Changing a minibinder against Arp2/3 complex subunit 5

The target is actin-related protein 2/3 complex subunit 5 from Basidiomycota.

Target sequence: MSASTAALSGTNFRRIDIDQYDEDRVDPSSLYHPDPRGPAQALAGAQEKDRTVRGLLQRGDVGSALKEVLREGEWPYGEDSVPETKQAKATALATVLSILNSTRSTDIPALVQQLDPSEQVTLMKYLYKAMENLGDTSGNVVLGWHEKLTEVAGIGCIVRVMSDRRRV

Starting binder sequence: MSKFQLLPRLFGEDAHIALAGIIAVAKANGYTSGSGYYEFLNSLSEEELEEIYREAKKEFEKEEEELEKEEQ

Here is the predicted structure of the unmutated complex.
């Protein structure tokens, strides 16, 4: 851990972030965009996508699997406290992870380049969700995908992830 | 707990900025794959993670400012 420390030597971090707090608390439910499909429909949809993705992966069609699970408006983003919504989100995350784990690292750049900007943002959301979950996440796989996605999509993707209130 | 799982606890939504910085530093140190990046990440102390995050955040803010100028 050595040669790159020059890039880090700009430790002029003495600037204090004074934008820090607005004491007004936001109601947690207002931080999510509601999912108009409702919890039961979102769960059934996530389960059907998981079955579709398994079929595509058995045929080696990782690209179609990835676009299927990331399709705009079709991934679950409702309120986490609702049990069926929580299950839908867990199902969708597991489906995404199965795709990522089924992919050879040398194929990742081409697959990411086939995604439109909305799909790239959604994939980035799932990569960060994997960091939040303490289960059997393959950290090495997630990091490999993150590196290539960032190279292709640039910081604009990160900015859009941070501004989009739908949460996977 | 791996350092991978620690990032959201340390940085919240900025975990993706921290991760981008960690990968960049890993590449500068000769790592070339996801398993290498994961190994490098787990070798860092929390203090080192925070230092990388601060530098990555500075770079992110500079690039974000440049994007805003281009959109004018």
């Amino acid at each position: 851990m050595s040669a790159s420390t020059a890039a880090l030597s700009g430790t002029n971090f003495r600037r204090i972030d004074i934008d820090q707090y607005d004491e007004d608390r936001v109601d947690p439910s207002s931080l999510y965009h509601p999912d108009p499909r409702g919890p039961a429909q979102a769960l059934a949809g996530a389960q059907e996508k998981d079955r579709t993705v398994r079929g595509l992966l058995q045929r080696g069609d990782v690209g179609s699997a990835l676009k299927e699970v990331l399709r705009e408006g079709e991934w679950p983003y409702g309120e986490d406290s609702v049990p069926e919504t929580k299950q839908a989100k867990a199902t969708a995350l597991a489906t995404v992870l199965s795709i990522l784990n089924s992919t050879r690292s040398t194929d990742i750049p081409a697959l990411v380049q086939q995604l439109d900007p909305s799909e790239q943002v959604t994939l980035m959301k799932y990569l960060y969700k994997a960091m939040e979950n303490l289960g059997d996440t393959s950290g090495n796989v997630v990091l490999g995908w993150h590196e290539k996605l960032t190279e292709v999509a640039g910081i604009g993707c990160i900015v859009r992830v941070m501004s989009d209130r739908r949460r996977v | 707990m791996s350092k991978f799982q620690l990032l959201p606890r340390l940085f919240g939504e900025d975990a993706h900025i921290a991760l981008a910085g960690i990968i960049a530093v890993a590449k500068a140190n000769g790592y070339t794959s996801g398993s290498g990046y994961y190994e490098f990440l787990n070798s860092l102390s929390e203090e080192e993670l925070e230092e990388i995050y601060r530098e990555a955040k500075k770079e992110f803010e500079k690039e974000e400012e440049e994007l805003e100028k281009e959109e004018q």

All structures and outcomes here are computed predictions, not measurements, and real binding may differ.

Variant 1. Binder H16, on helix 2, rests against target Y128, while binder Y38, on helix 3, covers target G139, N140 and L143. What do H16W and Y38D do together? Result: The pair ranks lower, so the starting design remains the parent. W16 reaches further, to target I158, V161 and M162, but D38 retains only target L143. Losing the tyrosine's broad face may outweigh the tryptophan's reach, though either change could be responsible.

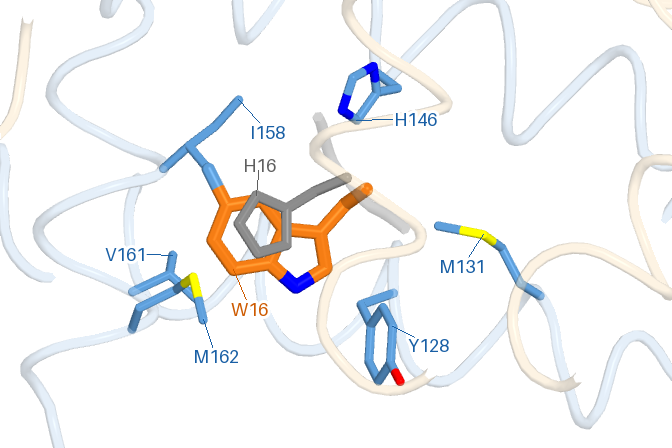
H16W, with the old side chain in gray, the new one in orange, and target Y128, M131, H146, I158, V161 and M162 in blue. Only one of the repeated predictions is pictured each time, with dashes for its possible hydrogen bonds; only those that persist from model to model count as bonds in the text.

Variant 2. A turn beyond binder H16, which meets target Y128, binder L19 lies against target M131, L143 and H146. How does the combination of H16L and L19V fare? Result: It is computed to be unfavorable and is dropped. The binder adopts a different pose, with V19 on target V159 and M162 and L16 grazing target I18. One or both of the original side chains probably help position helix 2.

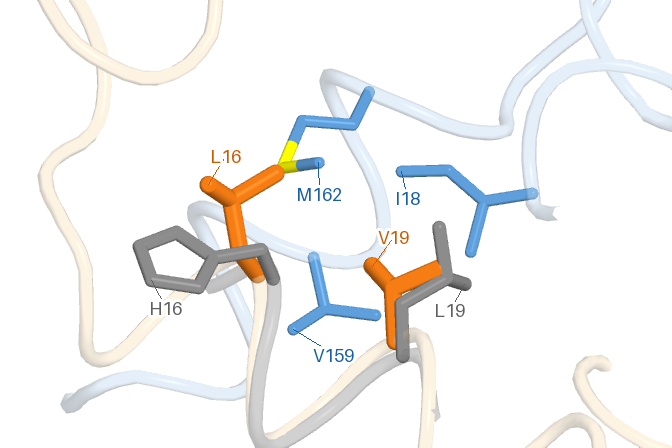
H16L and L19V near target I18, V159 and M162, with the old binder laid onto the new pose.

Variant 3. On helix 4, binder E64 only brushes target I155 and V159. What follows from E64Y? Result: The variant ranks far higher and becomes the parent. In a shifted pose, Y64 lies against target F13, I16 and V159, although the salt bridge between binder E13 and target R167 is lost. An aromatic ring likely suits these nonpolar neighbors much better than a carboxylate, which is costly to remove from water.

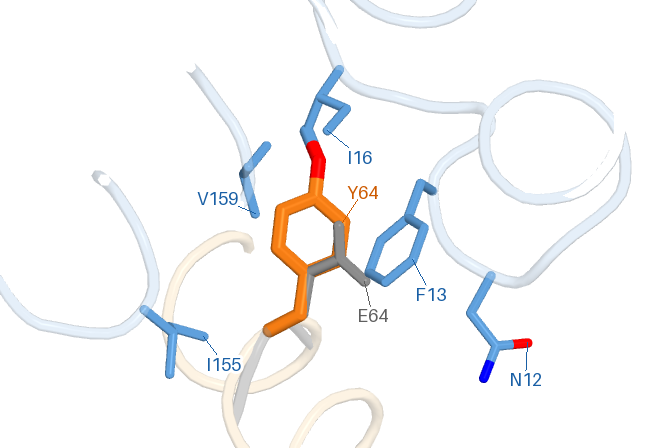
E64Y among target N12, F13, I16, I155 and V159, with the old binder laid onto the new pose.

Variant 4. The next binder residue, E65, has no lasting contact with the target. What is the effect of E65Y? Result: The ranking is about the same, and E65 stays. Y65 finds no steady partner either, although binder L67 now meets target I155. A ring presumably adds little unless it has a target surface to lie on.

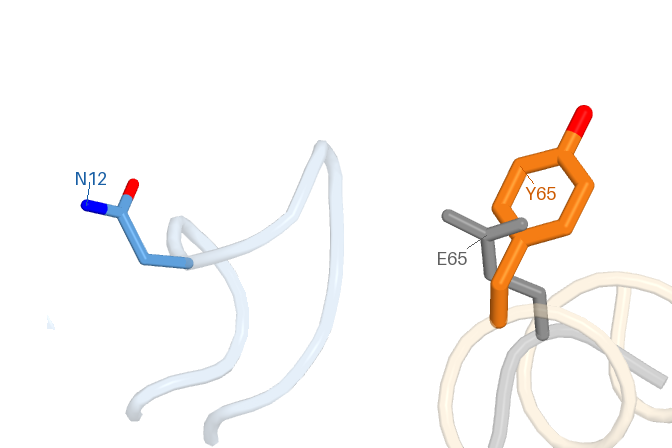
E65Y, shown with target N12.

Variant 5. Binder F60, also on helix 4, sits against target I155, I158 and V159. How does F60V compare with the parent? Result: This change is expected to hurt and is not kept. The pose moves, and V60 reaches only target I155. Valine is hydrophobic too, but seems too short to span the patch that phenylalanine covers.

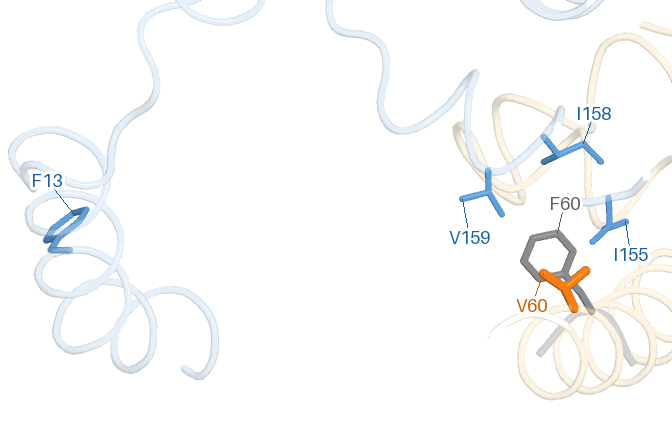
F60V beside target F13, I155, I158 and V159.

Variant 6. On helix 1, binder F4 nestles among target M131, L134, G139, V142 and L143. What happens with F4S? Result: It ranks lower, leaving the parent in place. S4 touches target M131 and hydrogen bonds to its backbone but leaves the rest of the patch, and binder P8 and A15 lose that methionine as the pose shifts. The new hydrogen bond apparently cannot make up for the lost nonpolar contact.

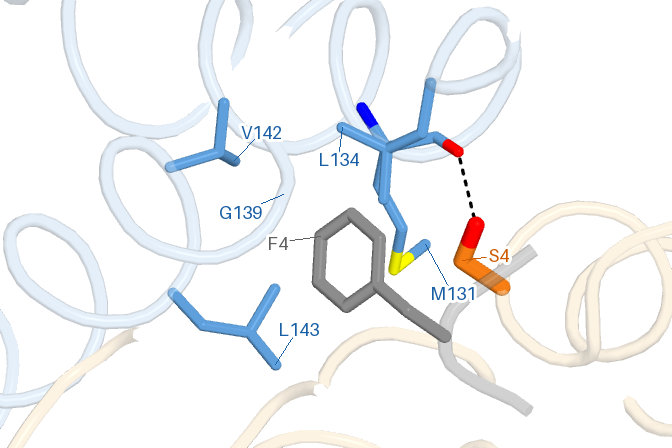
F4S among target M131, L134, G139, V142 and L143.

Variant 7. Back on helix 4, binder F60 spans target I155, I158 and V159. Where does F60S rank? Result: It falls far below the parent and is discarded. S60 scarcely reaches target I155, and in the shifted pose binder I17 leaves target M162 and binder E63 leaves target I155. Serine lacks both size and hydrophobic character, which may explain why it costs more than valine.

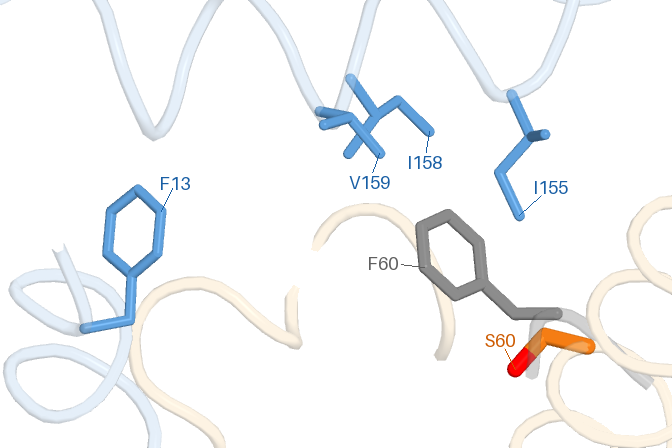
F60S beside target F13, I155, I158 and V159.

Variant 8. Binder E13, in the loop between helices 1 and 2, now only skims target Y128 and M162. What does E13A do? Result: The change is computed to be roughly neutral and is not adopted. The pose shifts, but A13 makes the same faint contacts. With its salt bridge already gone in the parent, the glutamate probably has little to lose.

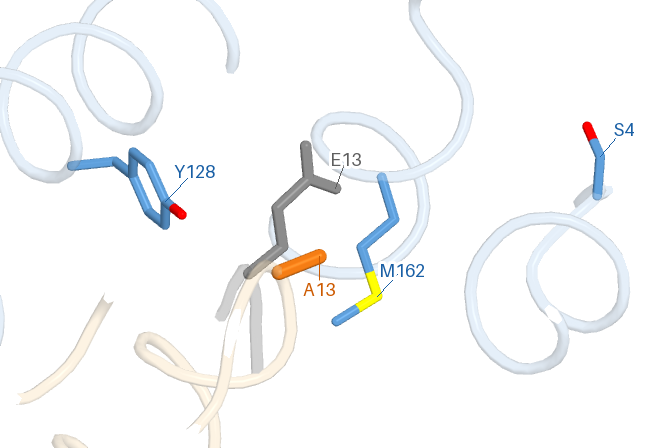
E13A, shown with target S4, Y128 and M162.

Variant 9. Binder F4 contacts target M131, L134, G139, V142 and L143, and binder L19 now meets target L143 and H146. How do F4L and L19M fare together? Result: They are computed to be favorable, and both enter the parent. L4 keeps its patch apart from target L143, while M19 adds target M131. Binder Q5 and H16 also gain hydrogen bonds to the target backbone, at E132 and M124 respectively. These more adaptable hydrophobic side chains may let the helices settle better, but neither change can be credited alone.

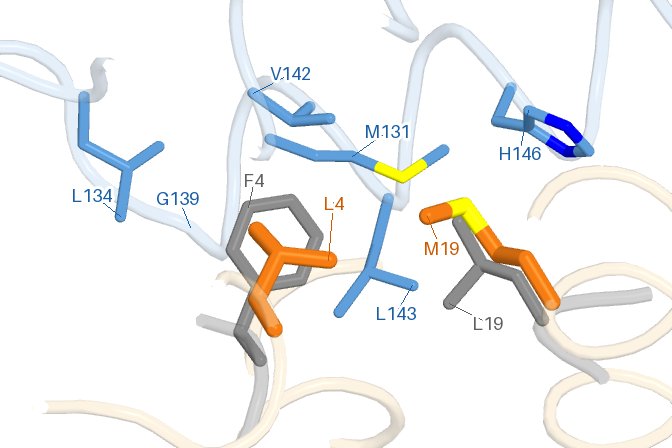
F4L and L19M with target M131, L134, G139, V142, L143 and H146.

Variant 10. Near the binder's N terminus, loop residue S2 lightly touches target L134. What comes of S2G? Result: The variant ranks about level with the parent, which is retained. G2 has no steady contact, and binder Q5 loses its hydrogen bond to the backbone of target E132. Neither the serine nor that bond appears to matter much.

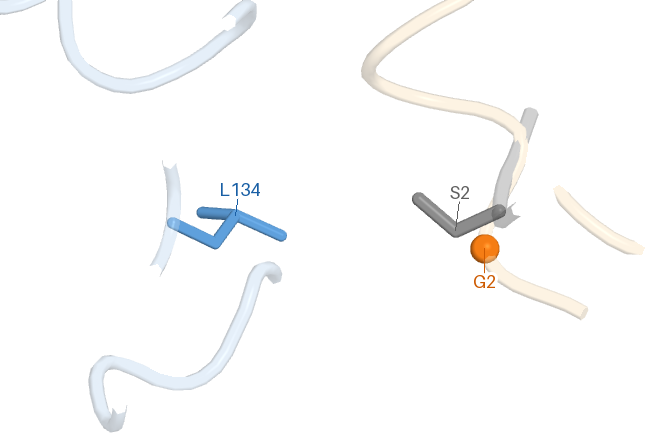
S2G beside target L134.

Variant 11. At the start of helix 2, binder D14 grazes target M162, and binder A15 sits against target Y128 and M131. What is predicted for D14L with A15V? Result: The pair is expected to hurt greatly and is rejected. No reliable pose emerges, so contacts cannot explain the drop. Valine might crowd the space that alanine fits, or losing aspartate might destabilize the start of the helix, but the effects are not separated.

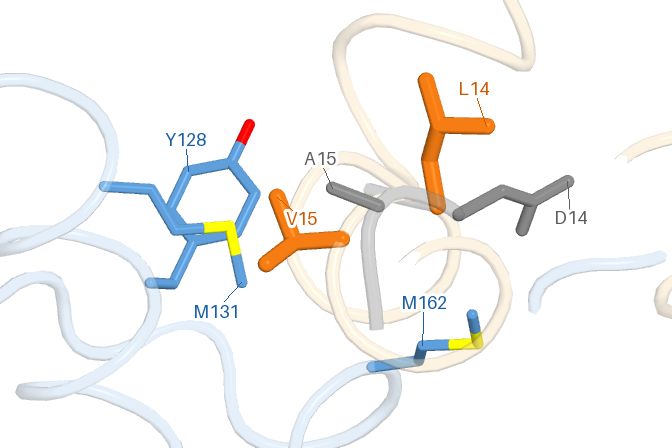
D14L and A15V near target Y128, M131 and M162, with the variant laid onto the parent's pose.

Variant 12. Binder L4 occupies the patch formed by target M131, L134, G139 and V142. How does L4K turn out? Result: It ranks far lower, and leucine stays. The binder can no longer be placed on the target with confidence. A likely reason is the cost of burying a charge among nonpolar groups, consistent with serine also faring poorly here.

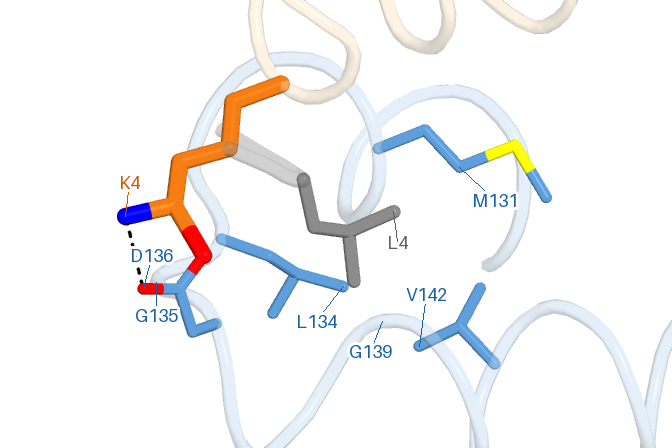
L4K with target M131, L134, G135, D136, G139 and V142.

Variant 13. In the loop after helix 1, the backbone of binder G12 hydrogen bonds to target Y128. What does G12T bring? Result: There is no clear difference, so G12 remains. T12 makes the same bond, while binder A15 loses contact with target M131. Because the bond comes from the backbone, it can plausibly survive a change of side chain.

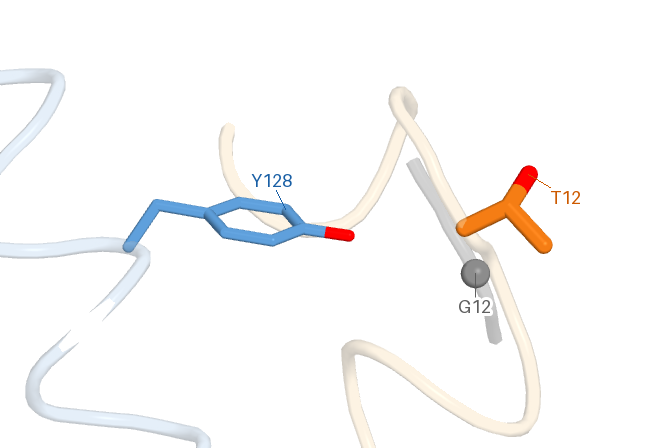
G12T beside target Y128.

Variant 14. Binder M19 lies against target M131, L143 and H146. What is the outcome of M19Q? Result: The change is computed to be strongly unfavorable and is left behind. The prediction gives no dependable arrangement of the two proteins. Glutamine is close to methionine in length, which suggests that the trouble is a polar amide in a largely hydrophobic site.

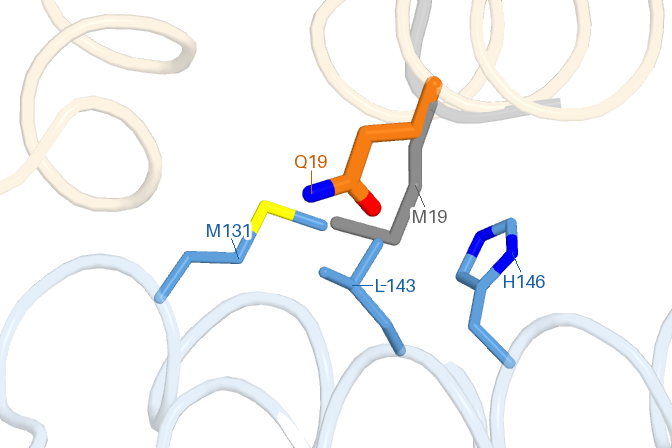
M19Q near target M131, L143 and H146, with the variant laid onto the parent's pose.

Variant 15. Binder H16 touches target M124, Y128 and I158, and hydrogen bonds to target H146 and the M124 backbone. How does H16N compare? Result: It is expected to help, and this variant becomes the parent. N16 keeps the bond to target H146 and the contacts with M124 and I158, but gives up Y128 and the backbone bond. Contacts alone do not explain the gain; perhaps a compact amide fits more easily than a ring.

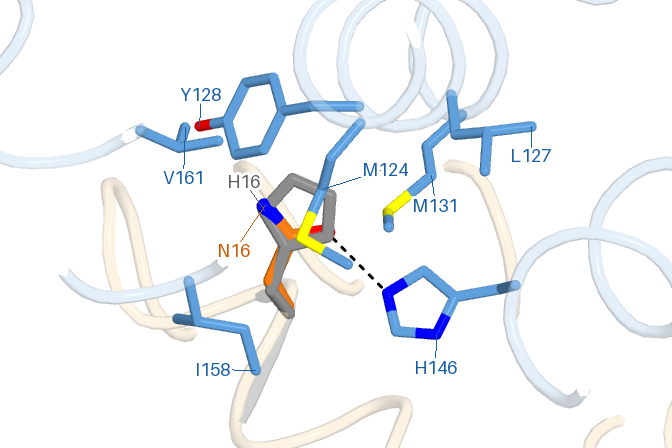
H16N among target M124, L127, Y128, M131, H146, I158 and V161.

Variant 16. In a parent that now carries L4, N16 and M19, binder F60 still meets target I155, I158 and V159. What does F60V do in this setting? Result: It ranks lower again, and F60 is kept. V60 holds only target I155, although binder N16 picks up target Y128 and binder I23 picks up target H146. The same loss in both backgrounds suggests that this patch needs a side chain with more reach.

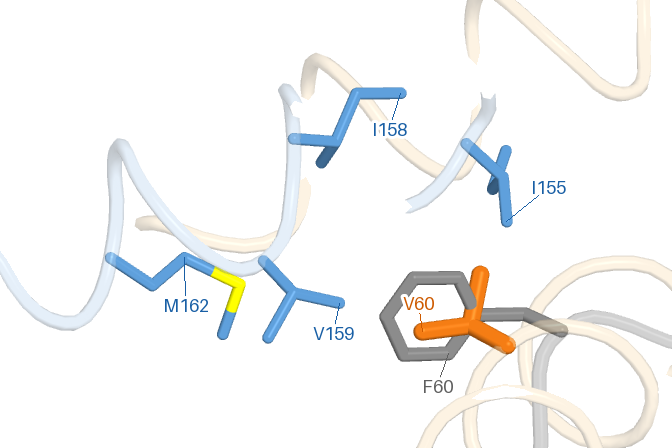
F60V beside target I155, I158, V159 and M162.

Variant 17. Binder Y38 rests on target G139, N140 and L143. What happens with Y38R? Result: The change is computed to be unfavorable, so tyrosine stays. R38 touches the same residues, and the shifted pose even adds contacts elsewhere, leaving the loss unexplained by contacts. This uncharged surface may prefer a ring to a charge, which would also fit the variant containing Y38D.

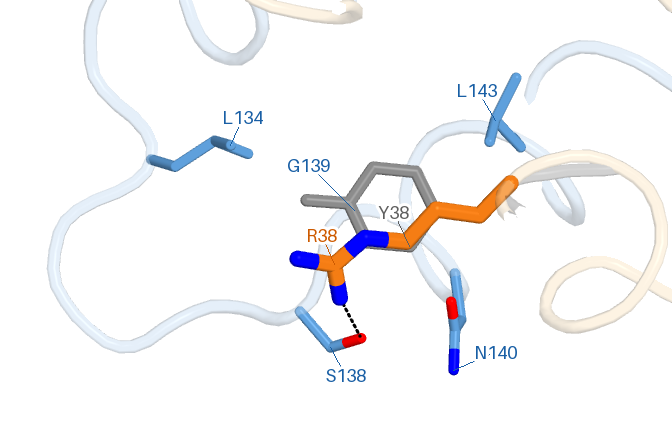
Y38R with target L134, S138, G139, N140 and L143.

Variant 18. Binder G34, on helix 3, brushes target N140, L143 and G144, while binder L67, on helix 4, contacts target I155. Where do G34A and L67Y place the design? Result: It ranks about the same, and neither change is kept. Y67 extends to target G156 and V159, and A34 meets target N140 as binder S35 loses it. The added contacts may be too peripheral to matter, or the changes may offset each other.

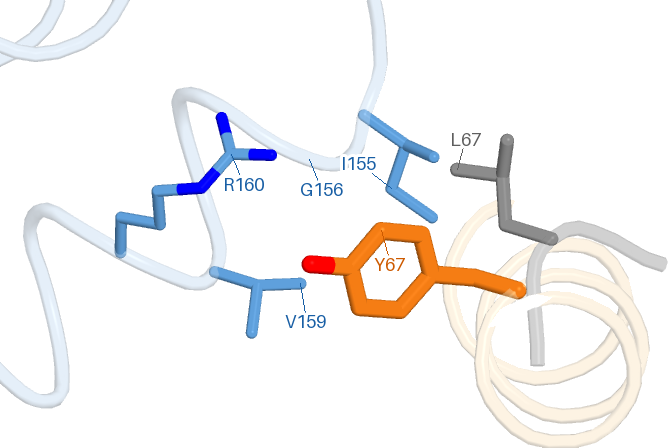
L67Y beside target I155, G156, V159 and R160.

The best design overall is variant 15, which carries F4L, H16N, L19M and E64Y. It ranks far higher than the start, and its interface is predicted with confidence.

Final binder sequence: MSKLQLLPRLFGEDANIAMAGIIAVAKANGYTSGSGYYEFLNSLSEEELEEIYREAKKEFEKEYEELEKEEQ

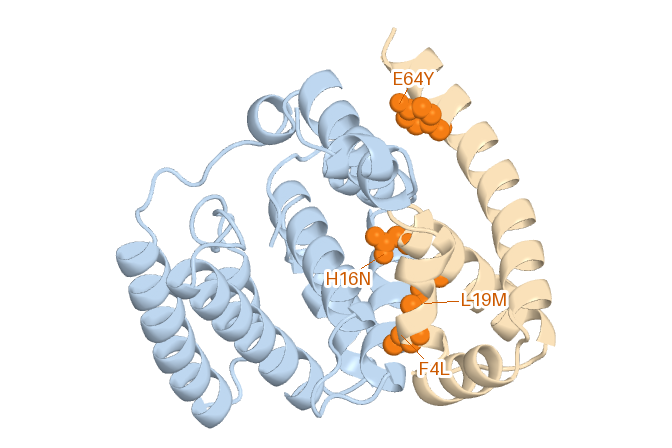
The final complex, with the target in pale blue, the binder in pale orange, and side chains that differ from the start as orange spheres.

The predictions favor a binder that covers two largely nonpolar areas of this target. Around target M131, V142 and L143, they favor hydrophobic side chains at binder positions 4 and 19, with leucine and methionine the best pair tried, and tyrosine at 38. Around target I155, I158 and V159, they favor aromatic rings at binder positions 60 and 64. Tyrosine at 64 gives the largest computed gain, and target V159 remains its partner in the final model.

Between these areas, the preferred residue at binder position 16 is a compact, polar asparagine that hydrogen bonds to target H146. The final model also has binder K27 forming salt bridges with target E147 and E151, and binder Y37 hydrogen bonding to target E147, though no variant tests them.

The predictions disfavor polar or charged residues at binder positions 4 and 19, small ones at 60, a charge at 38, and D14L combined with A15V. The changes tried at binder positions 2, 12, 13 and 65, and at 34 and 67 together, make little difference. Overall, matching each side chain's size and polarity to the target surface appears to matter more than simply touching more of it.